A tyrosine near the end of a helix, with a leucine beside it and a short loop just beyond, is the landmark of this binding site. The target is a Ref family recombination enhancement nuclease from Yersiniaceae, possibly one domain of it, and the binder is a nanobody. All structures and effects on binding here are computed, not measured.

Target sequence: MKKADEKHVRAVVELGCIACYLDSGQLETPAEVHHVRVGQGAAQRAGWKQVLPLCPDHHRLGMNGKIAIHRGAKTFAAKYGSEVELLQVVESLVNGGSHD

Starting nanobody: QVQLQESGGGLVQAGGSLRLSCAAAGRTSSILFAGWFRQAPGKEREFVGTMLWDVSYTYYADSVKGRFIISRDNAKNTVYLQMNSLKPEDTAVYYCAATEYGRGSPYQPDYWGQGTQVTVSS

Backbone model:
């Protein structure tokens, strides 16, 4: 993994769970890396740029009233948007301090 | 600083449609989110929806999802709220709101407009 990819993944994880952020505006909820598999139109986004930060509940467990993407991808997308859309949100938040 | 001015409010019958506009002025390059809140009489101000300023991502409260559409005209620094299938429960003062870069969130905007009244009659 290139150093630029490691830096990107670290920045994404440090944002915290993107679904918690959309639910309540809370940043920095501890997050896991969710690897996005996008369709034909996104082949060049494979690898380390296609990661979403999700807490364990939104990623896998679905506890505490949360929708887990691994337990119901359609229900998750209906609430938060598609994985491609969420990658745009994450990119905007990672780059939100770019004026620095 | 950013100044926000809403327009387009009014009286509309249930089932009808209305489009609100929010013109942004000032340091608009600092905006991360732009969106809408509303406040009905006797209720707390509530989130309606938001849009990332530079991309087409939108996020809506469950009560309006599928009926309301937020969009932006990049050339005019203007955010729109298209309200369809309106219900009497949508009656409220609608506020445009913007969040700057940084630790901002769409639920804690940095700037507010003065509001525009929307009244949905049955």
């Amino acid at each position: 993994m290139k150093k630029a990819d490691e830096k990107h993944v670290r920045a994404v994880v440090e944002l915290g769970c993107i679904a918690c952020y959309l639910d309540s505006g809370q940043l920095e909820t501890p997050a896991e890396v969710h690897h996005v598999r996008v369709g034909q139109g996104a082949a060049q986004r494979a690898g380390w740029k296609q990661v979403l930060p999700l807490c364990p509940d939104h990623h896998r467990l679905g506890m505490n009233g949360k929708i887990a993407i691994h337990r119901g991808a359609k229900t998750f997308a209906a609430k938060y948007g598609s994985e491609v859309e969420l990658l745009q949100v994450v990119e905007s938040l990672v780059n939100g301090g770019s004026h620095d | 600083q950013v100044q926000l001015q809403e327009s387009g409010g009014g009286l509309v019958q249930a089932g009808g449609s209305l489009r609100l506009s929010c013109a942004a002025a000032g340091r608009t390059s600092s905006i991360l989110f732009a969106g809408w809140f509303r406040q009905a009489p006797g209720k707390e101000r509530e989130f309606v929806g938001t849009m990332l300023w530079d991309v087409s991502y939108t996020y809506y409260a469950d009560s309006v999802k599928g009926r309301f559409i937020i969009s932006r005209d990049n050339a005019k620094n203007t955010v729109y709220l298209q309200m369809n299938s309106l219900k009497p429960e949508d009656t409220a003062v609608y506020y445009c709101a913007a969040t700057e870069y940084g630790r901002g969130s769409p639920y804690q905007p940095d700037y507010w407009g003065q509001g525009t009244q929307v009244t949905v009659s049955s």

Numbering runs sequentially along each chain, without an antibody scheme. At the start, the binder's CDR3 lies against that landmark, target Y21, and the stretch from L22 to G25. CDR2 reaches target L22, Y80 and the helix running through E85 and S92. Each mutant is made from, and compared with, the best design so far.

## Mutant 1: V55→N/Y107→L

With V55→N/Y107→L, the binder is expected to bind far less tightly. Binder V55 in CDR2 starts without a stable contact, whereas Y107 in CDR3 lies along target L22 to G25 and hydrogen-bonds to the backbone of L22 and D23. A leucine side chain cannot make those bonds, which may be why the mutant cannot be reliably placed.

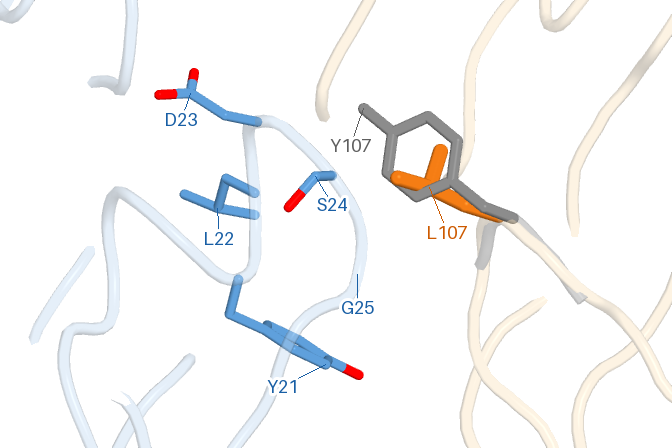
Y107→L overlaid on the earlier pose near target Y21 to G25, with the old side chain gray, the new one orange and target residues blue. Throughout, dashed lines are the polar contacts of just the one model drawn; a bond that most other predictions lack is treated as absent in the text.

## Mutant 2: L32→N

Predicted affinity following L32→N turns out lower. This CDR1 position only grazes target S92 and L93, whether it holds leucine or the more polar asparagine, so the contacts do not explain the drop.

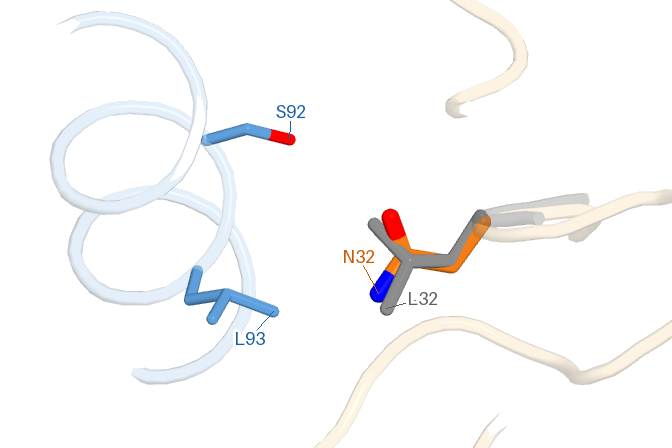
L32→N beside target S92 and L93.

## Mutant 3: Y57→L/Y107→H

Y57→L/Y107→H is predicted to be strongly affinity-lowering. Binder Y57 in CDR2 nestles among target L22, E85, L86 and V89 and hydrogen-bonds to the backbone of Y80. Leucine keeps its hydrophobic character but has no hydroxyl, while histidine at 107 has less reach than tyrosine. No dependable pose emerges, and either edit could be responsible.

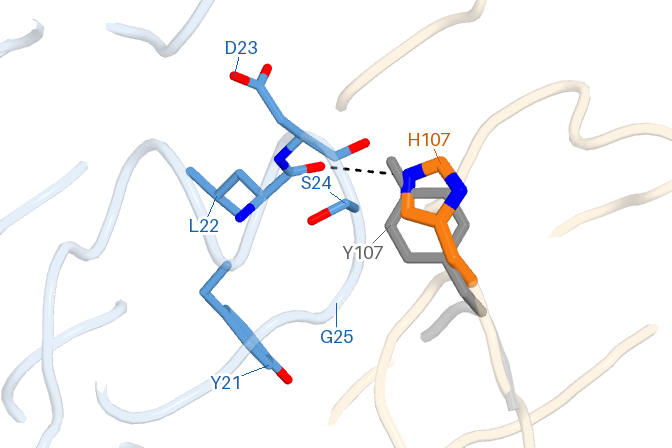
Y107→H beside target Y21 to G25.

## Mutant 4: Y101→R/Y107→F

For Y101→R/Y107→F, the model expects binding to fall sharply. Before the edits, binder Y101 in CDR3 rests against target G96 and H99; afterwards, the nanobody's placement is uncertain. Arginine trades a ring for a flexible, charged chain, and phenylalanine at 107 lacks a hydroxyl to offer the target backbone. The two effects cannot be separated.

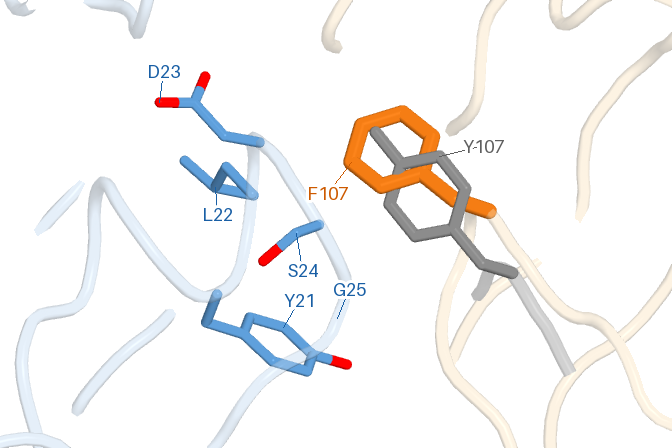
Y107→F near target Y21 to G25.

## Mutant 5: G102→I/Y107→P

In the modelled complex, G102→I/Y107→P binds far less favorably than the best design so far. Binder G102 originally just brushes target G96, and isoleucine adds bulk there. Proline removes the ring and hydroxyl at 107 and constrains the backbone. Both edits could reshape CDR3, though the mutant yields no trustworthy pose to check.

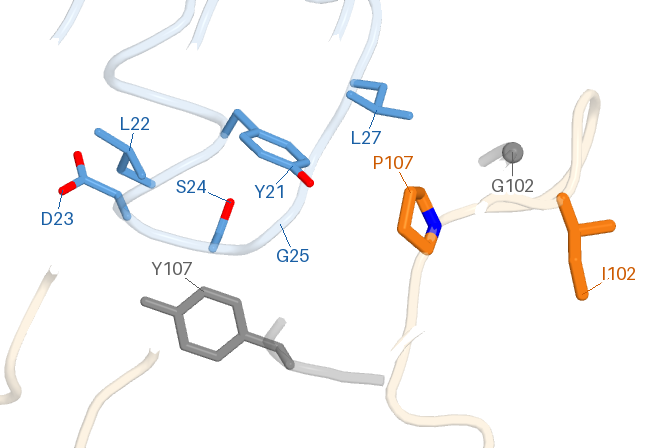
G102→I/Y107→P overlaid on the earlier pose, with target Y21 to G25 and L27.

## Mutant 6: Y57→Q/P106→Y

With Y57→Q/P106→Y, the binder is expected to bind much less tightly. Glutamine puts a polar amide where binder Y57 meets a largely hydrophobic patch. In CDR3, a bulky ring replaces the compact proline that sits against target Y21. Either might spoil the fit, but the mutant's contacts are too uncertain to read.

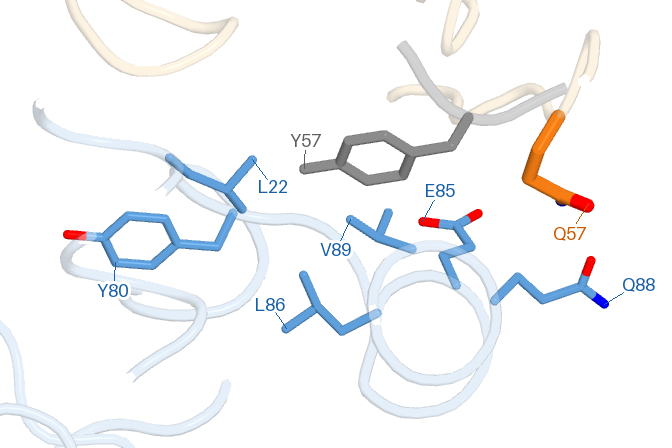
Y57→Q among target L22, Y80, E85, L86, Q88 and V89.

## Mutant 7: L32→N/G104→R

Computed affinity following L32→N/G104→R turns out higher, and both edits are carried forward. Binder N32 now hydrogen-bonds to target S92, which leucine only grazed. R104 in CDR3 keeps the backbone hydrogen bond that glycine made to target Y21.

Compare mutant 2, where L32→N alone is unfavorable: adding G104→R makes the difference. Arginine shows no new contact, so perhaps replacing a flexible glycine steadies CDR3 in a way that lets N32 reach its partner.

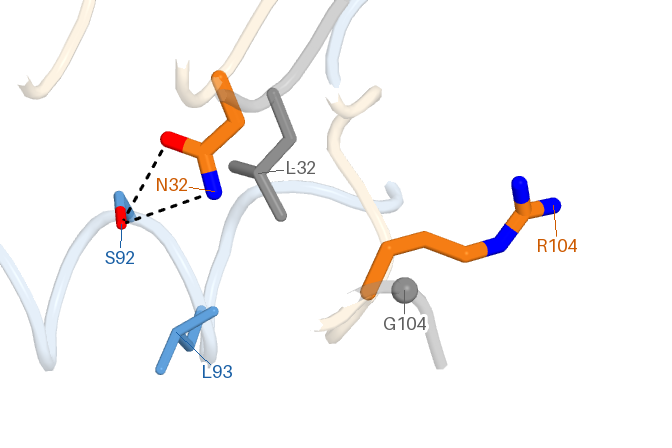
L32→N/G104→R with target S92 and L93.

## Mutant 8: Y57→E/R103→M

Y57→E/R103→M is modelled as strongly affinity-lowering. Glutamate would bring a negative charge to the hydrophobic patch, close to target E85. Binder R103 in CDR3 lies against target L15 and forms a salt bridge with E28, which neutral methionine cannot do. Both costs are plausible, but no reliable pose distinguishes them.

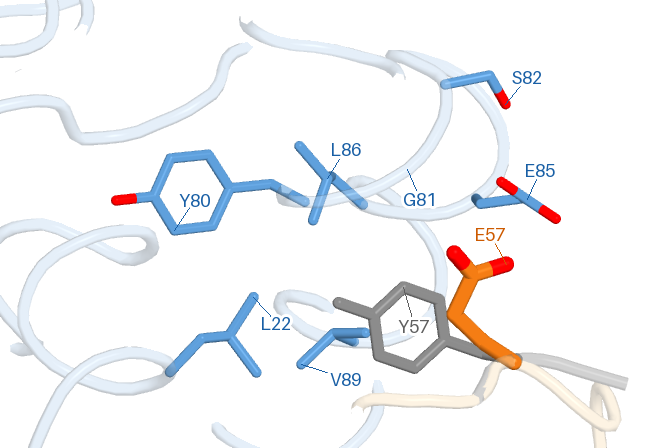
Y57→E overlaid on the earlier pose, with target L22, Y80 to S82, E85, L86 and V89.

## Mutant 9: N32→T/R104→F

For N32→T/R104→F, the model expects binding to fall steeply. Threonine at binder position 32 loses the hydrogen bond to target S92 and finds no lasting substitute, possibly because its polar group has a shorter reach. F104 loses the backbone bond to target Y21 and only skims that residue. Either loss may contribute.

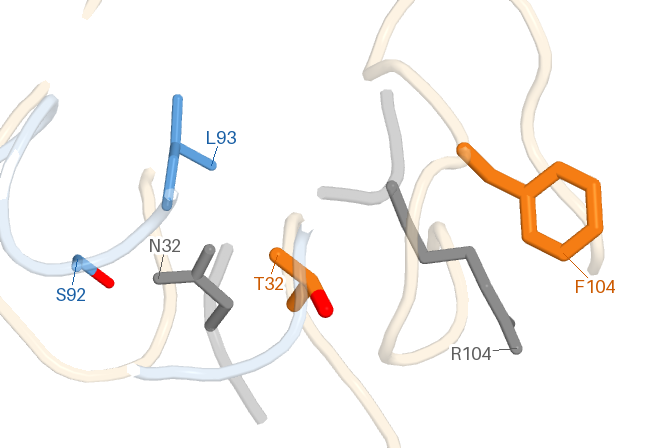
N32→T/R104→F with target S92 and L93.

## Mutant 10: V55→A

In the computed complex, V55→A binds more favorably than the best design so far, and the edit is kept. Binder V55 by now leans on target Q88. Alanine gives up that contact and neighboring S56 takes it over, while binder Y101 leaves target H99. A smaller side chain may let CDR2 settle more comfortably, although the contacts offer no clear explanation.

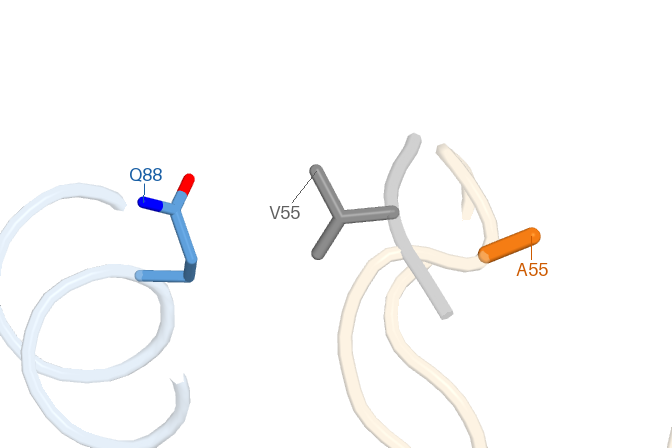
V55→A beside target Q88.

## Mutant 11: D54→N/P106→L

With D54→N/P106→L, the binder is expected to bind more tightly, so both edits join the best design so far. Where binder P106 met only target Y21, L106 covers Y21 and L22 and makes a backbone hydrogen bond to Y21. Replacing proline frees a backbone NH, and leucine suits these hydrophobic neighbors.

Binder Y59 also gains a bond to the target's L22 backbone, while binder S56 and K65 lose their contacts with target Q88 and K79, respectively. Position 54 in CDR2 has no stable contact before or after, but its lost charge could still matter, so the credit stays with the pair.

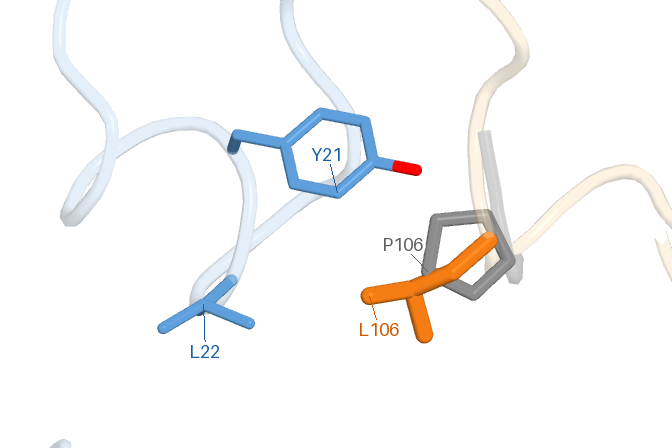
P106→L beside target Y21 and L22.

## Mutant 12: R104→N/Y107→A

Predicted affinity following R104→N/Y107→A turns out far lower. Alanine at binder position 107 reaches only target G25, giving up tyrosine's hydrogen bonds and its packing along L22 to S24. N104 meets target L93 instead of bonding to Y21, and binder L106 shifts its backbone bond from target Y21 to G25. Together the edits appear to loosen CDR3's hold.

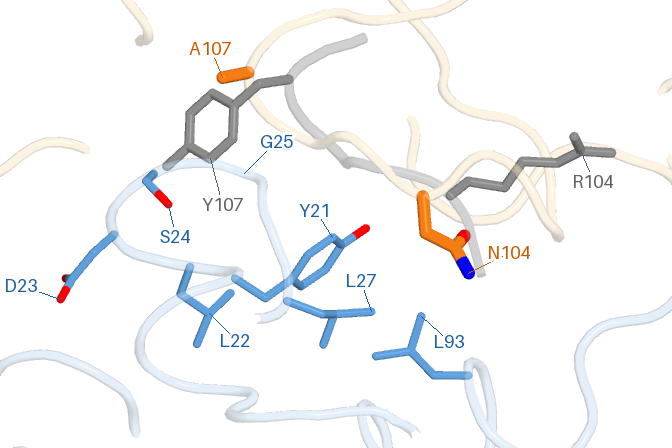
R104→N/Y107→A with target Y21 to G25, L27 and L93.

## Mutant 13: Y57→F/R104→L

Y57→F/R104→L is predicted to be affinity-lowering. Binder F57 keeps tyrosine's packing partners but, lacking the hydroxyl, loses the bond to the target's Y80 backbone. L104 retains its backbone bond to target Y21 and adds contact with L27. The missing hydroxyl is a reasonable suspect, but contacts also rearrange across binder positions 105 to 107, so the cause stays open.

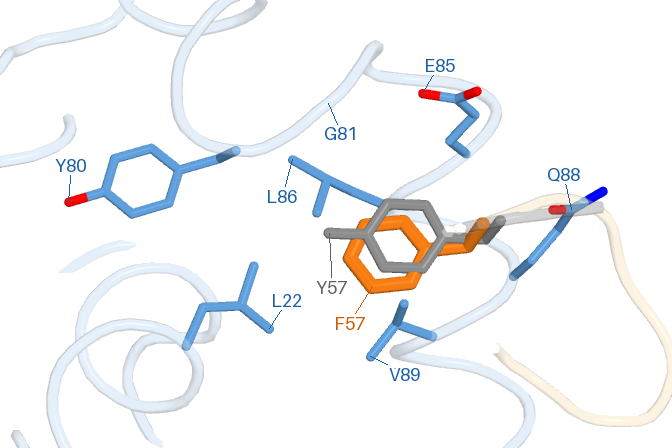
Y57→F among target L22, Y80, E85, L86 and V89.

## Mutant 14: Y57→R

For Y57→R, the model expects a large fall in binding. No convincing pose remains, and here a single edit is responsible. A long, charged arginine is probably a poor replacement for a ring that fits among target L22, L86 and V89 while presenting a hydroxyl to the Y80 backbone.

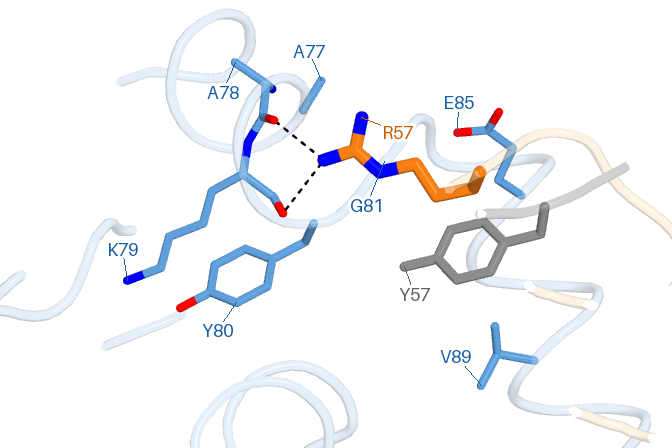
Y57→R near target A77 to G81, E85 and V89.

## Mutant 15: R103→K

In the modelled complex, R103→K binds about as favorably as the best design so far, which keeps its arginine. Binder R103 at this stage forms salt bridges with target E14 and E28; lysine rests against L15 instead. Those particular bridges therefore seem dispensable, perhaps because the new packing and the retained positive charge compensate.

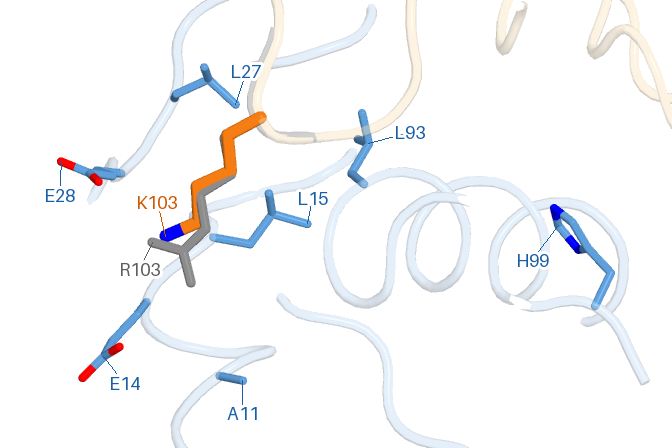
R103→K with target E14, L15, E28 and nearby residues.

## Mutant 16: S105→Y

With S105→Y, the binder is expected to bind less tightly. The small CDR3 serine sits against target G25, whereas tyrosine meets Q26. Binder R104 and L106 both lose their backbone bonds to target Y21, and L106 leaves target L22. New backbone bonds form to target L27 and Q88, but apparently do not make up for displacing the loop.

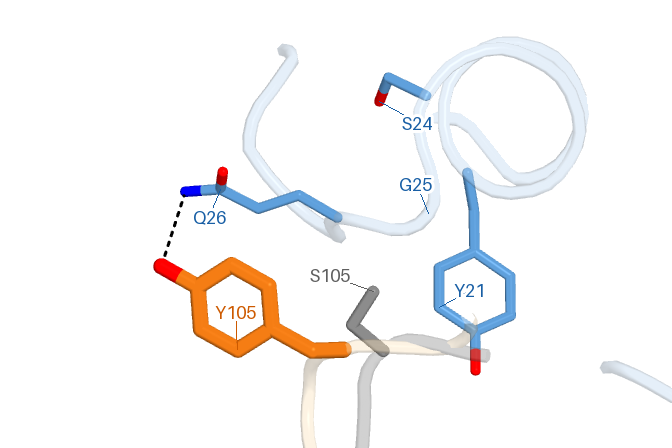
S105→Y near target Y21, S24, G25 and Q26.

## Mutant 17: Y57→N/R103→Y

Computed affinity following Y57→N/R103→Y turns out much lower. Binder N57 touches and hydrogen-bonds to target E85 but abandons L22, Y80, L86 and V89, and binder L52 loses target Q88 and V89. Y103 exchanges arginine's salt bridges for hydrogen bonds and packing around target E14, L15, L27, E28 and L93. The poorly filled hydrophobic patch probably outweighs these new contacts, though neither edit is tested alone.

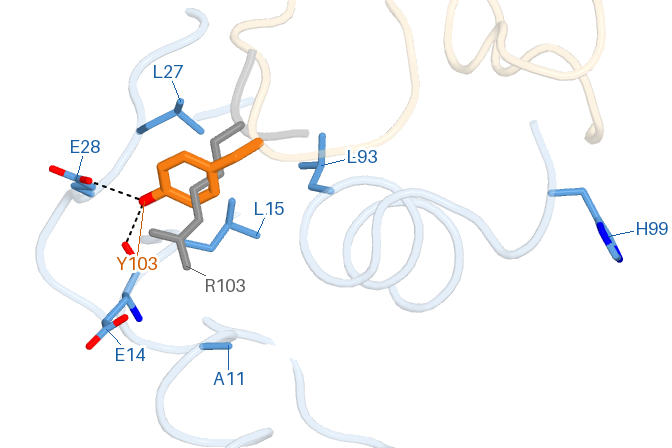
R103→Y with target E14, L15, L27, E28 and L93.

## What this target wants

The best design overall is mutant 11, which carries L32→N/D54→N/V55→A/G104→R/P106→L. It is predicted to bind far better than the starting nanobody, and its interface is modelled with confidence.

Final nanobody: QVQLQESGGGLVQAGGSLRLSCAAAGRTSSINFAGWFRQAPGKEREFVGTMLWNASYTYYADSVKGRFIISRDNAKNTVYLQMNSLKPEDTAVYYCAATEYGRRSLYQPDYWGQGTQVTVSS

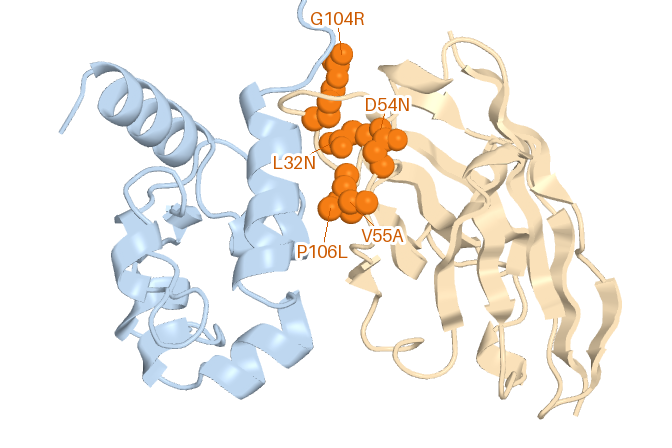
The final complex, with the target pale blue, the binder pale orange and side chains that differ from the start as orange spheres.

The predictions favor tyrosines at binder positions 57 and 107, each combining packing with hydrogen bonding to the target backbone. Y57 occupies the patch formed by target L22, L86 and V89, while Y107 follows target L22 to G25. Every mutant that replaces either fares worse, even with phenylalanine, although only position 57 is tested alone. Binder L52 and Y59 add packing nearby and are never varied.

Around this core, the predictions favor a CDR3 whose backbone bonds to target Y21, with arginine at 104, a small serine at 105 and a hydrophobic leucine at 106, the last introduced together with N54. They also favor a small alanine at binder position 55 and, alongside R104, an asparagine at 32 that reaches target S92. At binder position 103, near target E14 and E28, arginine and lysine serve about equally.

The edits to avoid, by these predictions, are those that put charge at binder position 57, strip the ring or hydroxyl from 57 or 107, or place a bulky ring at 105. In these mutants, new contacts elsewhere do not repay the loss of the central ones.